Student: The target is an ACB domain-containing protein from Protostomia, possibly just one domain of it: MTEVQTFDEAVSRVRDLTQKPSDDELLELYGLFKQATEGDNTADRPGITNLKGRYKWDSWTAKKGLSKEDAQNEYVAKVKQLMTKYEHS

The starting binder is a nanobody: QVQLQESGGGLVQPGGSLRLSCIASGRTSRIFAMGWFRQVPGKERTFVSGIVWDDGDTYYVNSVKGRFTISRDRAKNTVYLQMNSLKPEDTAVYYCAASDLQDDYSYWGQGTQVTVSS

Predicted starting complex, target first:
């Protein structure tokens, strides 16, 4: 079953991927998830001591201006794309 | 899931050079970034340098810019730190670190001692 229609389904189903998406794909999902659940990023950018956090912060900030609903729809679309590209349970 | 092993530390005179190596093993496909931290006894570990694994972007704390160079060999799952123009204040235990985008924590090596003394 690869059908994903709602945001809650997409959040659940992304864990079913058995192949690791690229770092760019993971960062895209993170940015959309944060935009979808919290809206525009207003936090300070992490310093260079936290490169993981900086890249995550940048990915969320890149979604600035998307409504929560639009970010949810884009997240669903991205998970559907990944599930057609990668093996999943 | 990722094991890190440092090597290349030692005793060196001020102005000298050392090259540190760190080999990653285990689930290395999960590595997003690797880097080096250092710790002086009684103080917290501090960032020295990092490299993002896929794009090769490098980062340095100001006190080592122009003296230290981080690089990686993706085929060998190895990160290097070339340390030139070493100063006594560079004396520390150097730890290799790796991070994964999916897990909440970083992976650490056991450390290698660098001592800069006349």
């Amino acid at each position: 079953m690869t059908e994903v229609q709602t945001f809650d389904e997409a959040v659940s189903r992304v864990r079913d991927l058995t192949q690791k998406p690229s770092d760019d794909e993971l960062l895209e999902l993170y940015g959309l998830f944060k935009q979808a659940t919290e809206g525009d990023n207003t936090a300070d950018r992490p310093g260079i001591t936290n490169l993981k956090g900086r890249y995550k912060w940048d990915s969320w900030t890149a979604k600035k201006g998307l409504s929560k609903e639009d970010a949810q729809n884009e997240y669903v679309a991205k998970v559907k794309q990944l599930m057609t590209k990668y093996e999943h349970s | 899931q990722v094991q890190l092993q440092e090597s290349g530390g030692g005793l060196v005179q001020p102005g000298g050079s050392l090259r540190l190596s760190c080999i990653a093993s285990g689930r290395t496909s999960r590595i997003f970034a690797m880097g080096w931290f250092r710790q002086v006894p009684g103080k917290e570990r501090t960032f020295v340098s990092g490299i993002v694994w896929d794009d090769g972007d490098t980062y340095y704390v100001n006190s080592v810019k122009g003296r230290f160079t981080i690089s990686r060999d993706r085929a060998k799952n190895t990160v290097y730190l070339q340390m030139n123009s070493l100063k006594p204040e560079d004396t520390a235990v150097y730890y290799c670190a790796a991070s994964d985008l999916q897990d909440d924590y970083s992976y650490w090596g056991q450390g290698t001692q660098v001592t800069v003394s006349s």

Where do they meet?

Tutor: All structures and binding effects here are predictions, not experimental findings. Numbered sequentially along each chain, the site includes the target's helical residues D23, D24, L26, L27, L51, K52, Y55 and K56, and its loop residues K20, S22, I48, T49 and N50. The nanobody reaches it with all three CDR loops and framework residue F47.

Student: Does D100->W reduce the binder's hold on the target?

Tutor: Yes, the predicted hold is greatly reduced. In CDR3, D100 makes a backbone hydrogen bond to target K52, whereas the mutant has no reliable bound structure. Tryptophan may be too bulky here. The starting design stays as the parent sequence, the best so far, on which each mutant is built.

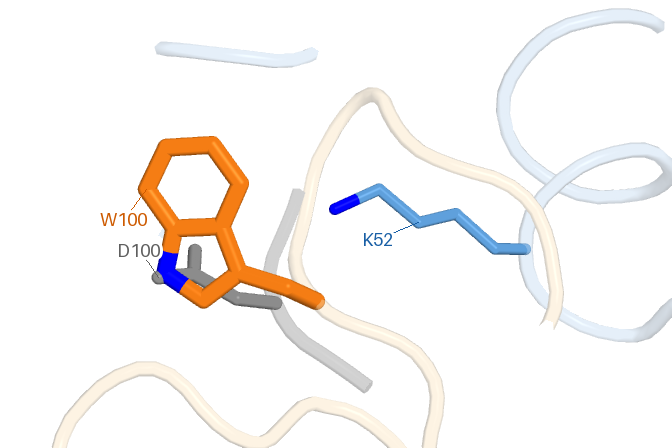
D100->W beside target K52, with the old side chain gray, the new one orange and the target blue. Dashes in these pictures mark polar contacts in a single prediction; the description keeps to bonds found in a majority of the models.

Student: Should the mutant with V52->L and L101->I bind worse than the parent sequence?

Tutor: Yes, it is expected to bind far worse. Binder V52 rests against target Y55, while binder L101 contacts target D23, L26, L27 and K52. Both replacements stay hydrophobic, yet the mutant cannot be placed confidently, so shape probably matters at one or both positions.

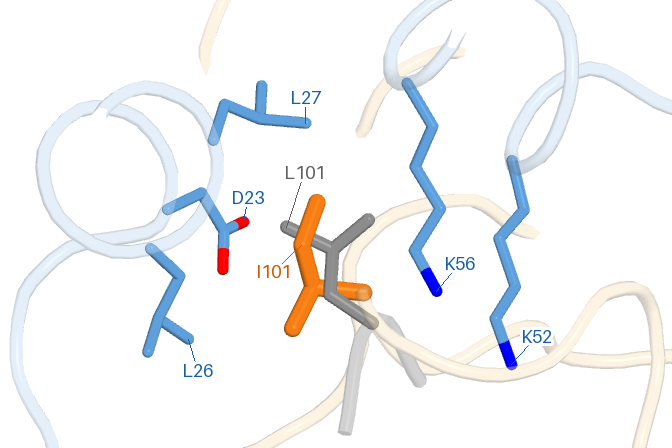
L101->I overlaid on the parent pose, near target D23, L26, L27, K52 and K56.

Student: Is binding better after Y59->L, or not?

Tutor: It is not; it is predicted to be much worse. Y59 in CDR2 lies against target I48 and L51 and hydrogen-bonds to target Y55. Leucine has neither the ring nor the hydroxyl, which may explain why no clear binding mode emerges.

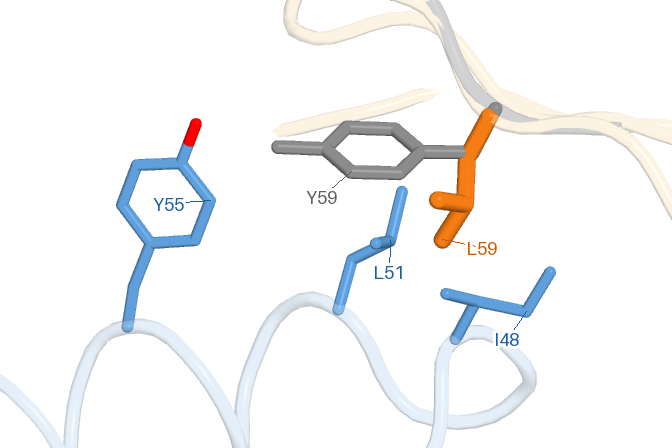
Y59->L overlaid on the parent pose, near target I48, L51 and Y55.

Student: Is the mutant with G50->S and L101->R a stronger binder than the parent sequence?

Tutor: No, it is modelled as far weaker, with no dependable pose. Binder G50 only grazes target L51. Arginine at 101 would bring charge against target L26 and L27, a plausible penalty, though serine could also contribute.

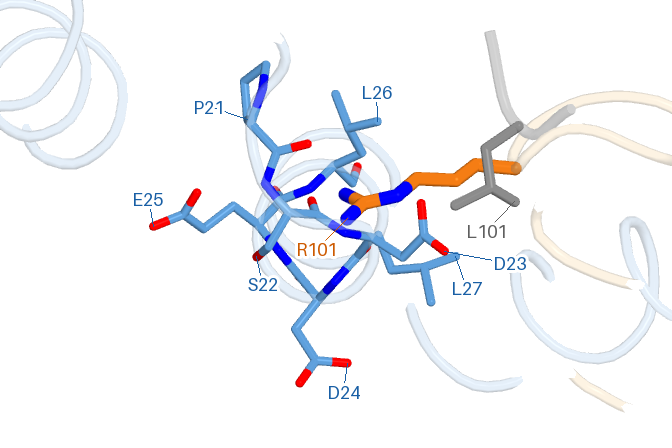
L101->R overlaid on the parent pose, near target residues P21 through L27.

Student: Could S29->R, I31->G, G50->L and D104->V together weaken the interaction?

Tutor: Yes, they are predicted to weaken it severely. The original residues only brush target K20, D23, L51 and K52, respectively, and the mutant's placement is uncertain, so the contacts do not explain the loss.

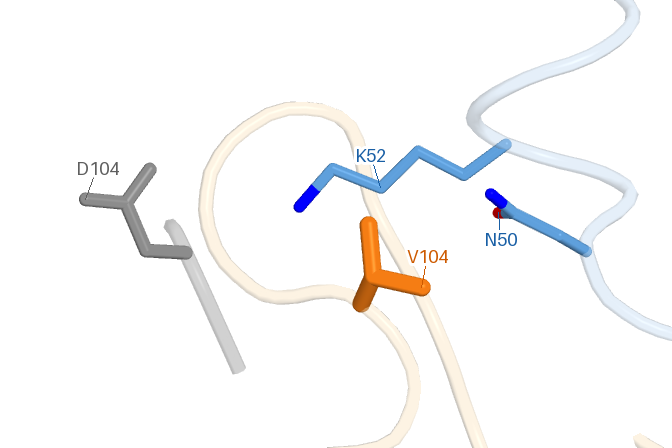
D104->V overlaid on the parent pose, near target N50 and K52.

Student: Do F32->N and S99->Y loosen the binder's hold?

Tutor: Yes, the computed hold is far looser, with no settled pose. F32 in CDR1 sits against target D23, K52 and Y55, while binder S99 hardly reaches target K52. Asparagine may offer too little packing surface, or tyrosine may crowd CDR3.

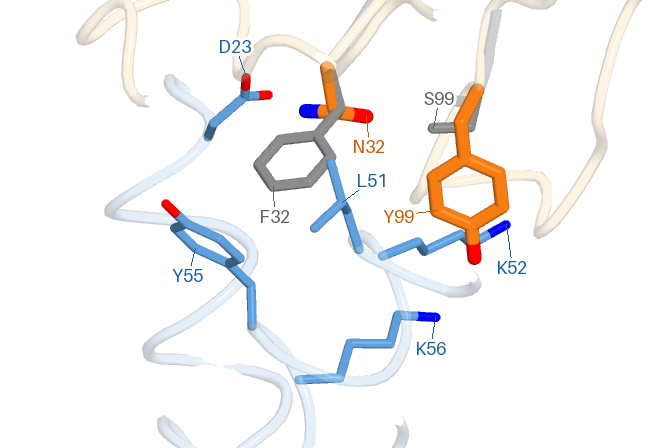
F32->N and S99->Y overlaid on the parent pose, near target D23, L51, K52, Y55 and K56.

Student: Should the D57->F mutant bind worse than the parent sequence?

Tutor: Yes, far worse in the prediction. D57 in CDR2 only skims target Y55, and no trustworthy complex shows what phenylalanine does there. That light contact explains little, though the loop may need a small polar residue.

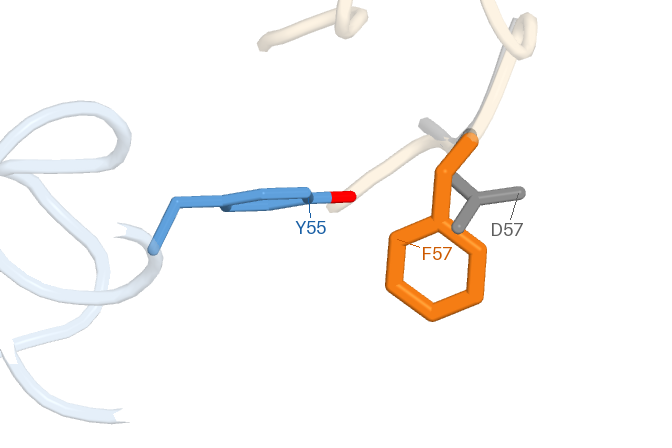
D57->F beside target Y55.

Student: Is binding better after Q102->W and D103->F, or not?

Tutor: No, predicted binding is much worse. Binder Q102 leans on target L26, and binder D103 makes a backbone hydrogen bond to target K52. The mutant's contacts are unresolved, but two aromatics may crowd CDR3, and a negative charge near that lysine disappears.

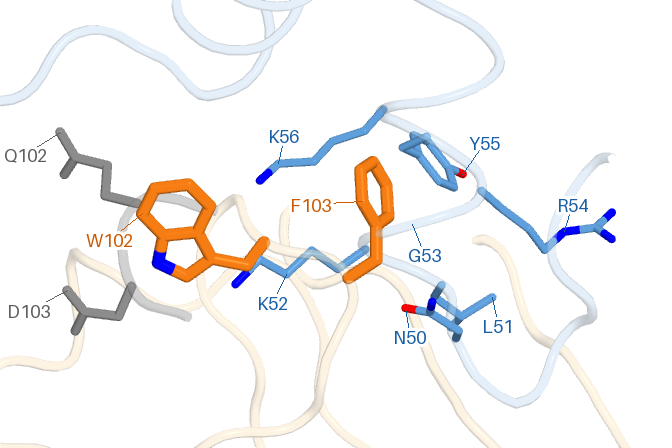
Q102->W and D103->F overlaid on the parent pose, near target residues N50 through K56.

Student: Is the mutant with S29->L and F32->R stronger than the parent sequence?

Tutor: No, it is computed to be far weaker and lacks a convincing pose. Binder S29 scarcely meets target K20. Arginine at 32 would replace a well-packed ring with positive charge beside target K52, a possible cause that this pair cannot isolate.

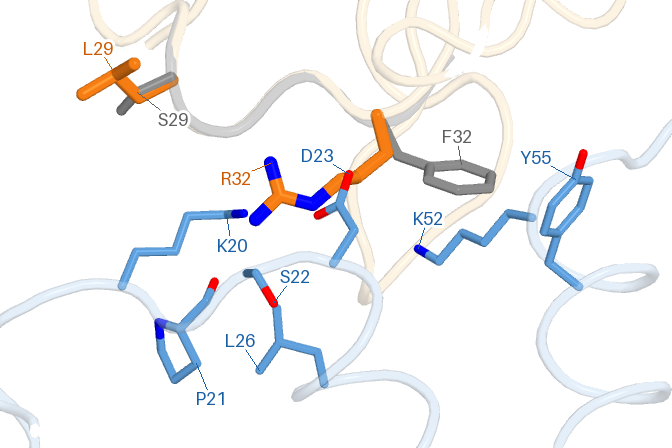
F32->R and S29->L overlaid on the parent pose, near target K20, D23, K52 and Y55.

Student: Could F32->L, Y59->D, D100->N and D104->S weaken the interaction?

Tutor: Yes, a large weakening is expected, with no reliable docking. The binder loses the rings that contact target Y55, along with two acidic side chains near target K52. Any of these losses might matter.

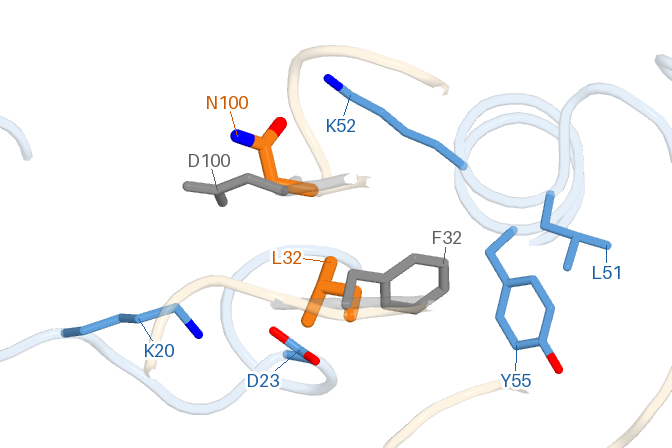
F32->L and D100->N overlaid on the parent pose, near target K20, D23, L51, K52 and Y55.

Student: Do R30->D, I51->H, Y59->L and Q102->V reduce the hold?

Tutor: Yes, the modelled hold drops sharply, leaving the pose uncertain. Binder R30 and Q102 contact target K20 and L26, respectively, while binder I51 just grazes target L51. Y59->L is already damaging alone, so we learn little about the other three.

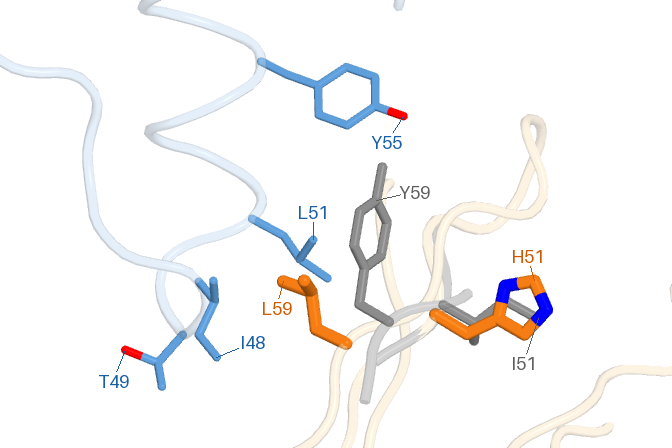
Y59->L and I51->H near target I48, T49, L51 and Y55.

Student: Should the L101->K mutant bind worse than the parent sequence?

Tutor: Yes, it is predicted to bind far worse, with no well-defined complex. Binder L101 nestles against target L26 and L27. Burying lysine's charge there would be costly, and nearby target D23 apparently does not compensate.

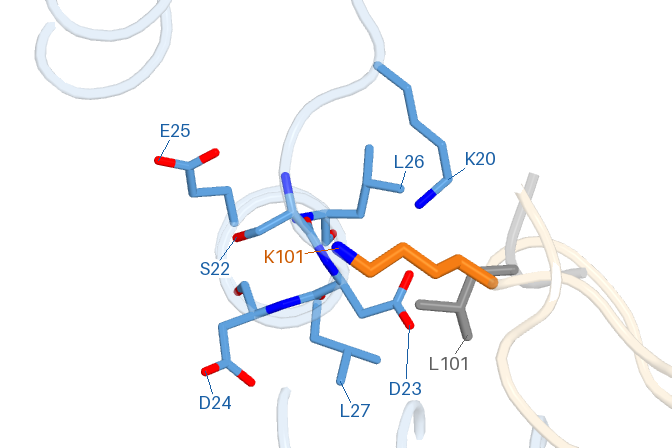
L101->K overlaid on the parent pose, near target D23, D24, L26 and L27.

Student: Is binding better after I31->N, F32->K, D100->E and Y105->Q, or not?

Tutor: No, computed binding is much worse, and the new contacts are unclear. Binder I31 and Y105 touch the target only lightly, while binder F32 and D100 both engage target K52. Losing the ring at 32 is again a suspect, but it comes with other replacements.

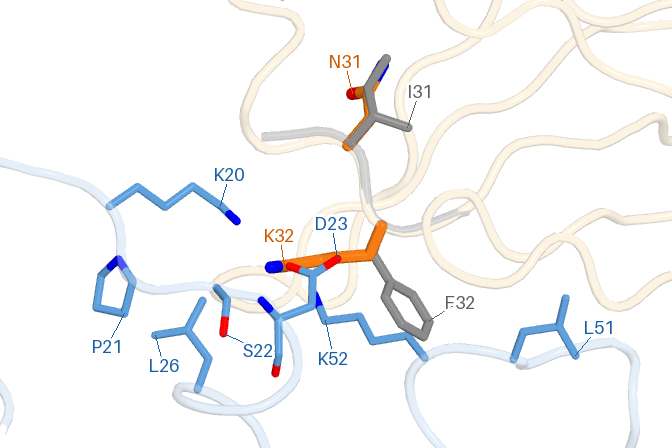
F32->K and I31->N overlaid on the parent pose, near target K20, D23, L26, L51 and K52.

Student: Is the G50->F mutant a stronger binder than the parent sequence?

Tutor: No, it is predicted to be far weaker, without a credible pose. G50 in CDR2 makes only marginal contact with target L51, but that need not mean there is a cavity to fill. A phenyl ring probably lacks room.

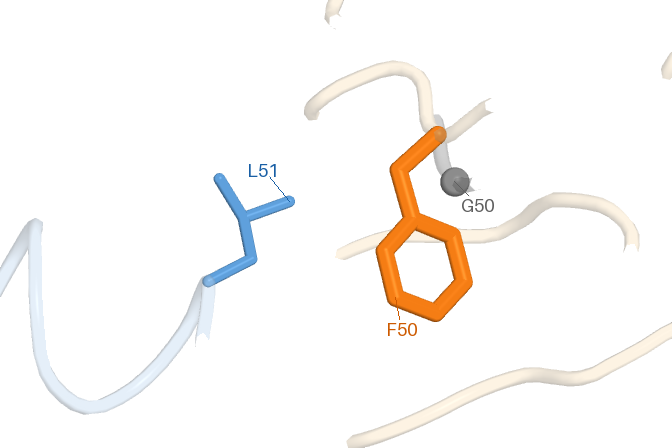
G50->F beside target L51.

Student: Could D54->E weaken the interaction?

Tutor: That is unlikely; it is predicted to strengthen it. D54 in CDR2 sits near the like charge of target D23. Glutamate keeps that repulsion, but it also packs against D23 and hydrogen-bonds to its backbone, presumably because the extra methylene adds reach. The gain comes despite binder D55 losing its hydrogen bond to target Y55 and binder Q102 losing its packing against target L26. This mutant becomes the parent sequence.

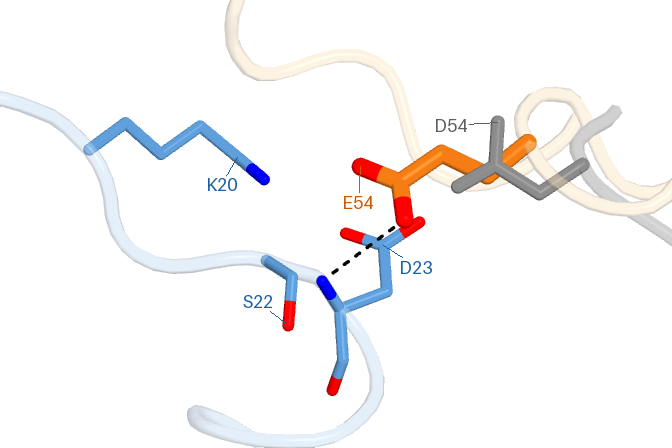
D54->E near target K20, S22 and D23.

Student: Do D55->R and D100->T reduce the binder's hold?

Tutor: No, the predicted hold becomes firmer. Binder D55 now only brushes target Y55, whereas arginine lies against that ring and forms a salt bridge with target D24. Binder A33 also gains contact with target L51, while binder positions 100 and 103 lose their backbone hydrogen bonds to target K52. A long, positive side chain seems suited to this acidic and aromatic patch, though neither replacement is tested alone. Both join E54 in the parent sequence.

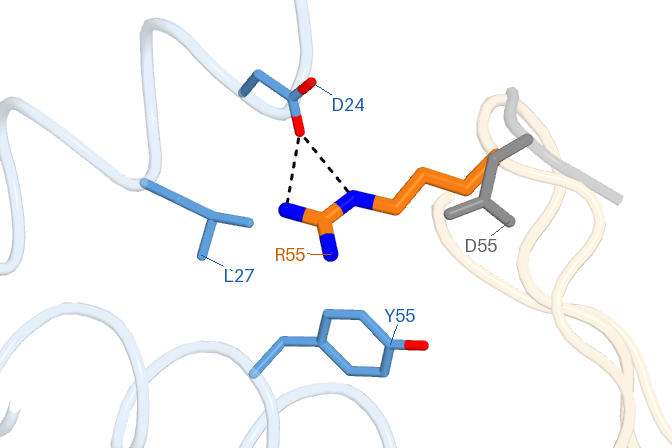
D55->R near target D24, L27 and Y55.

Student: Should the mutant with M34->V, W53->I, Q102->E and D103->E bind worse than the parent sequence?

Tutor: No, it is expected to bind better. Binder positions 34 and 53 have no persistent target contact before or after. Position 102 still just skims target K52 and K56, and 103 skims K52, while binder D104 now packs against K52. Extra negative charge near these lysines may help, but the contacts do not single out a cause. All four replacements are kept.

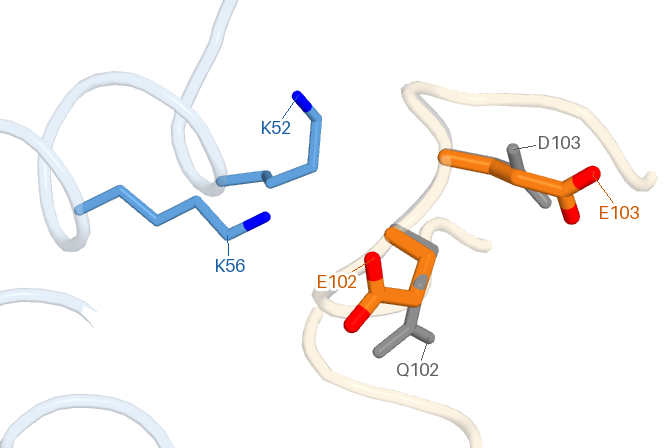
Q102->E and D103->E near target K52 and K56.

Student: Which design is best overall?

Tutor: That last mutant, which is predicted to bind far better than the start and has a confidently modelled interface. It carries M34->V, W53->I, D54->E, D55->R, D100->T, Q102->E and D103->E: QVQLQESGGGLVQPGGSLRLSCIASGRTSRIFAVGWFRQVPGKERTFVSGIVIERGDTYYVNSVKGRFTISRDRAKNTVYLQMNSLKPEDTAVYYCAASTLEEDYSYWGQGTQVTVSS

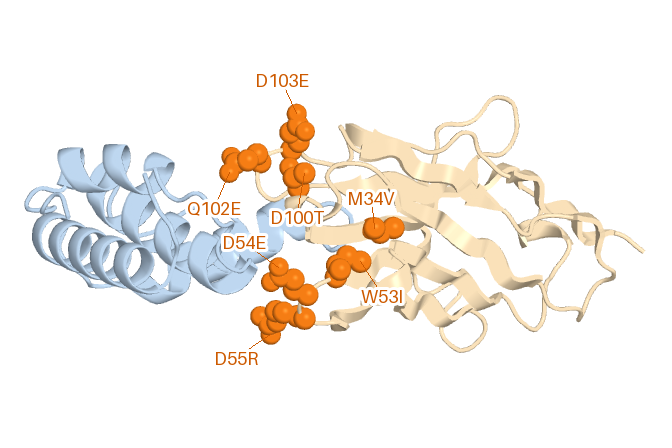
The final complex, with the target pale blue, the binder pale orange and side chains that differ from the start as orange spheres.

Student: What does this target want from a binder?

Tutor: The predictions favor keeping an aromatic and hydrophobic core. Binder F32 covers target D23, L51, K52 and Y55, and binder Y59 packs against target I48, L51 and Y55, hydrogen-bonding to the last. Binder L101 meets target D23, L26 and L27 and makes a backbone hydrogen bond to target K56. Binder A33, F47 and V52 add further packing.

Around that core, they favor polar binder residues: glutamate at 54 to reach the backbone of target D23, aspartate at 57, which ends up hydrogen-bonded to target Y55, and an acidic stretch at 102 to 104 near target K52. Arginine at 55 retains its packing against target Y55, although its salt bridge is absent from the final model.

They disfavor lysine at binder position 101, leucine at 59, and large aromatics at 50, 57 or 100. Every mutant that replaces F32 or L101 also fares far worse in the predictions, though most of those carry other replacements too.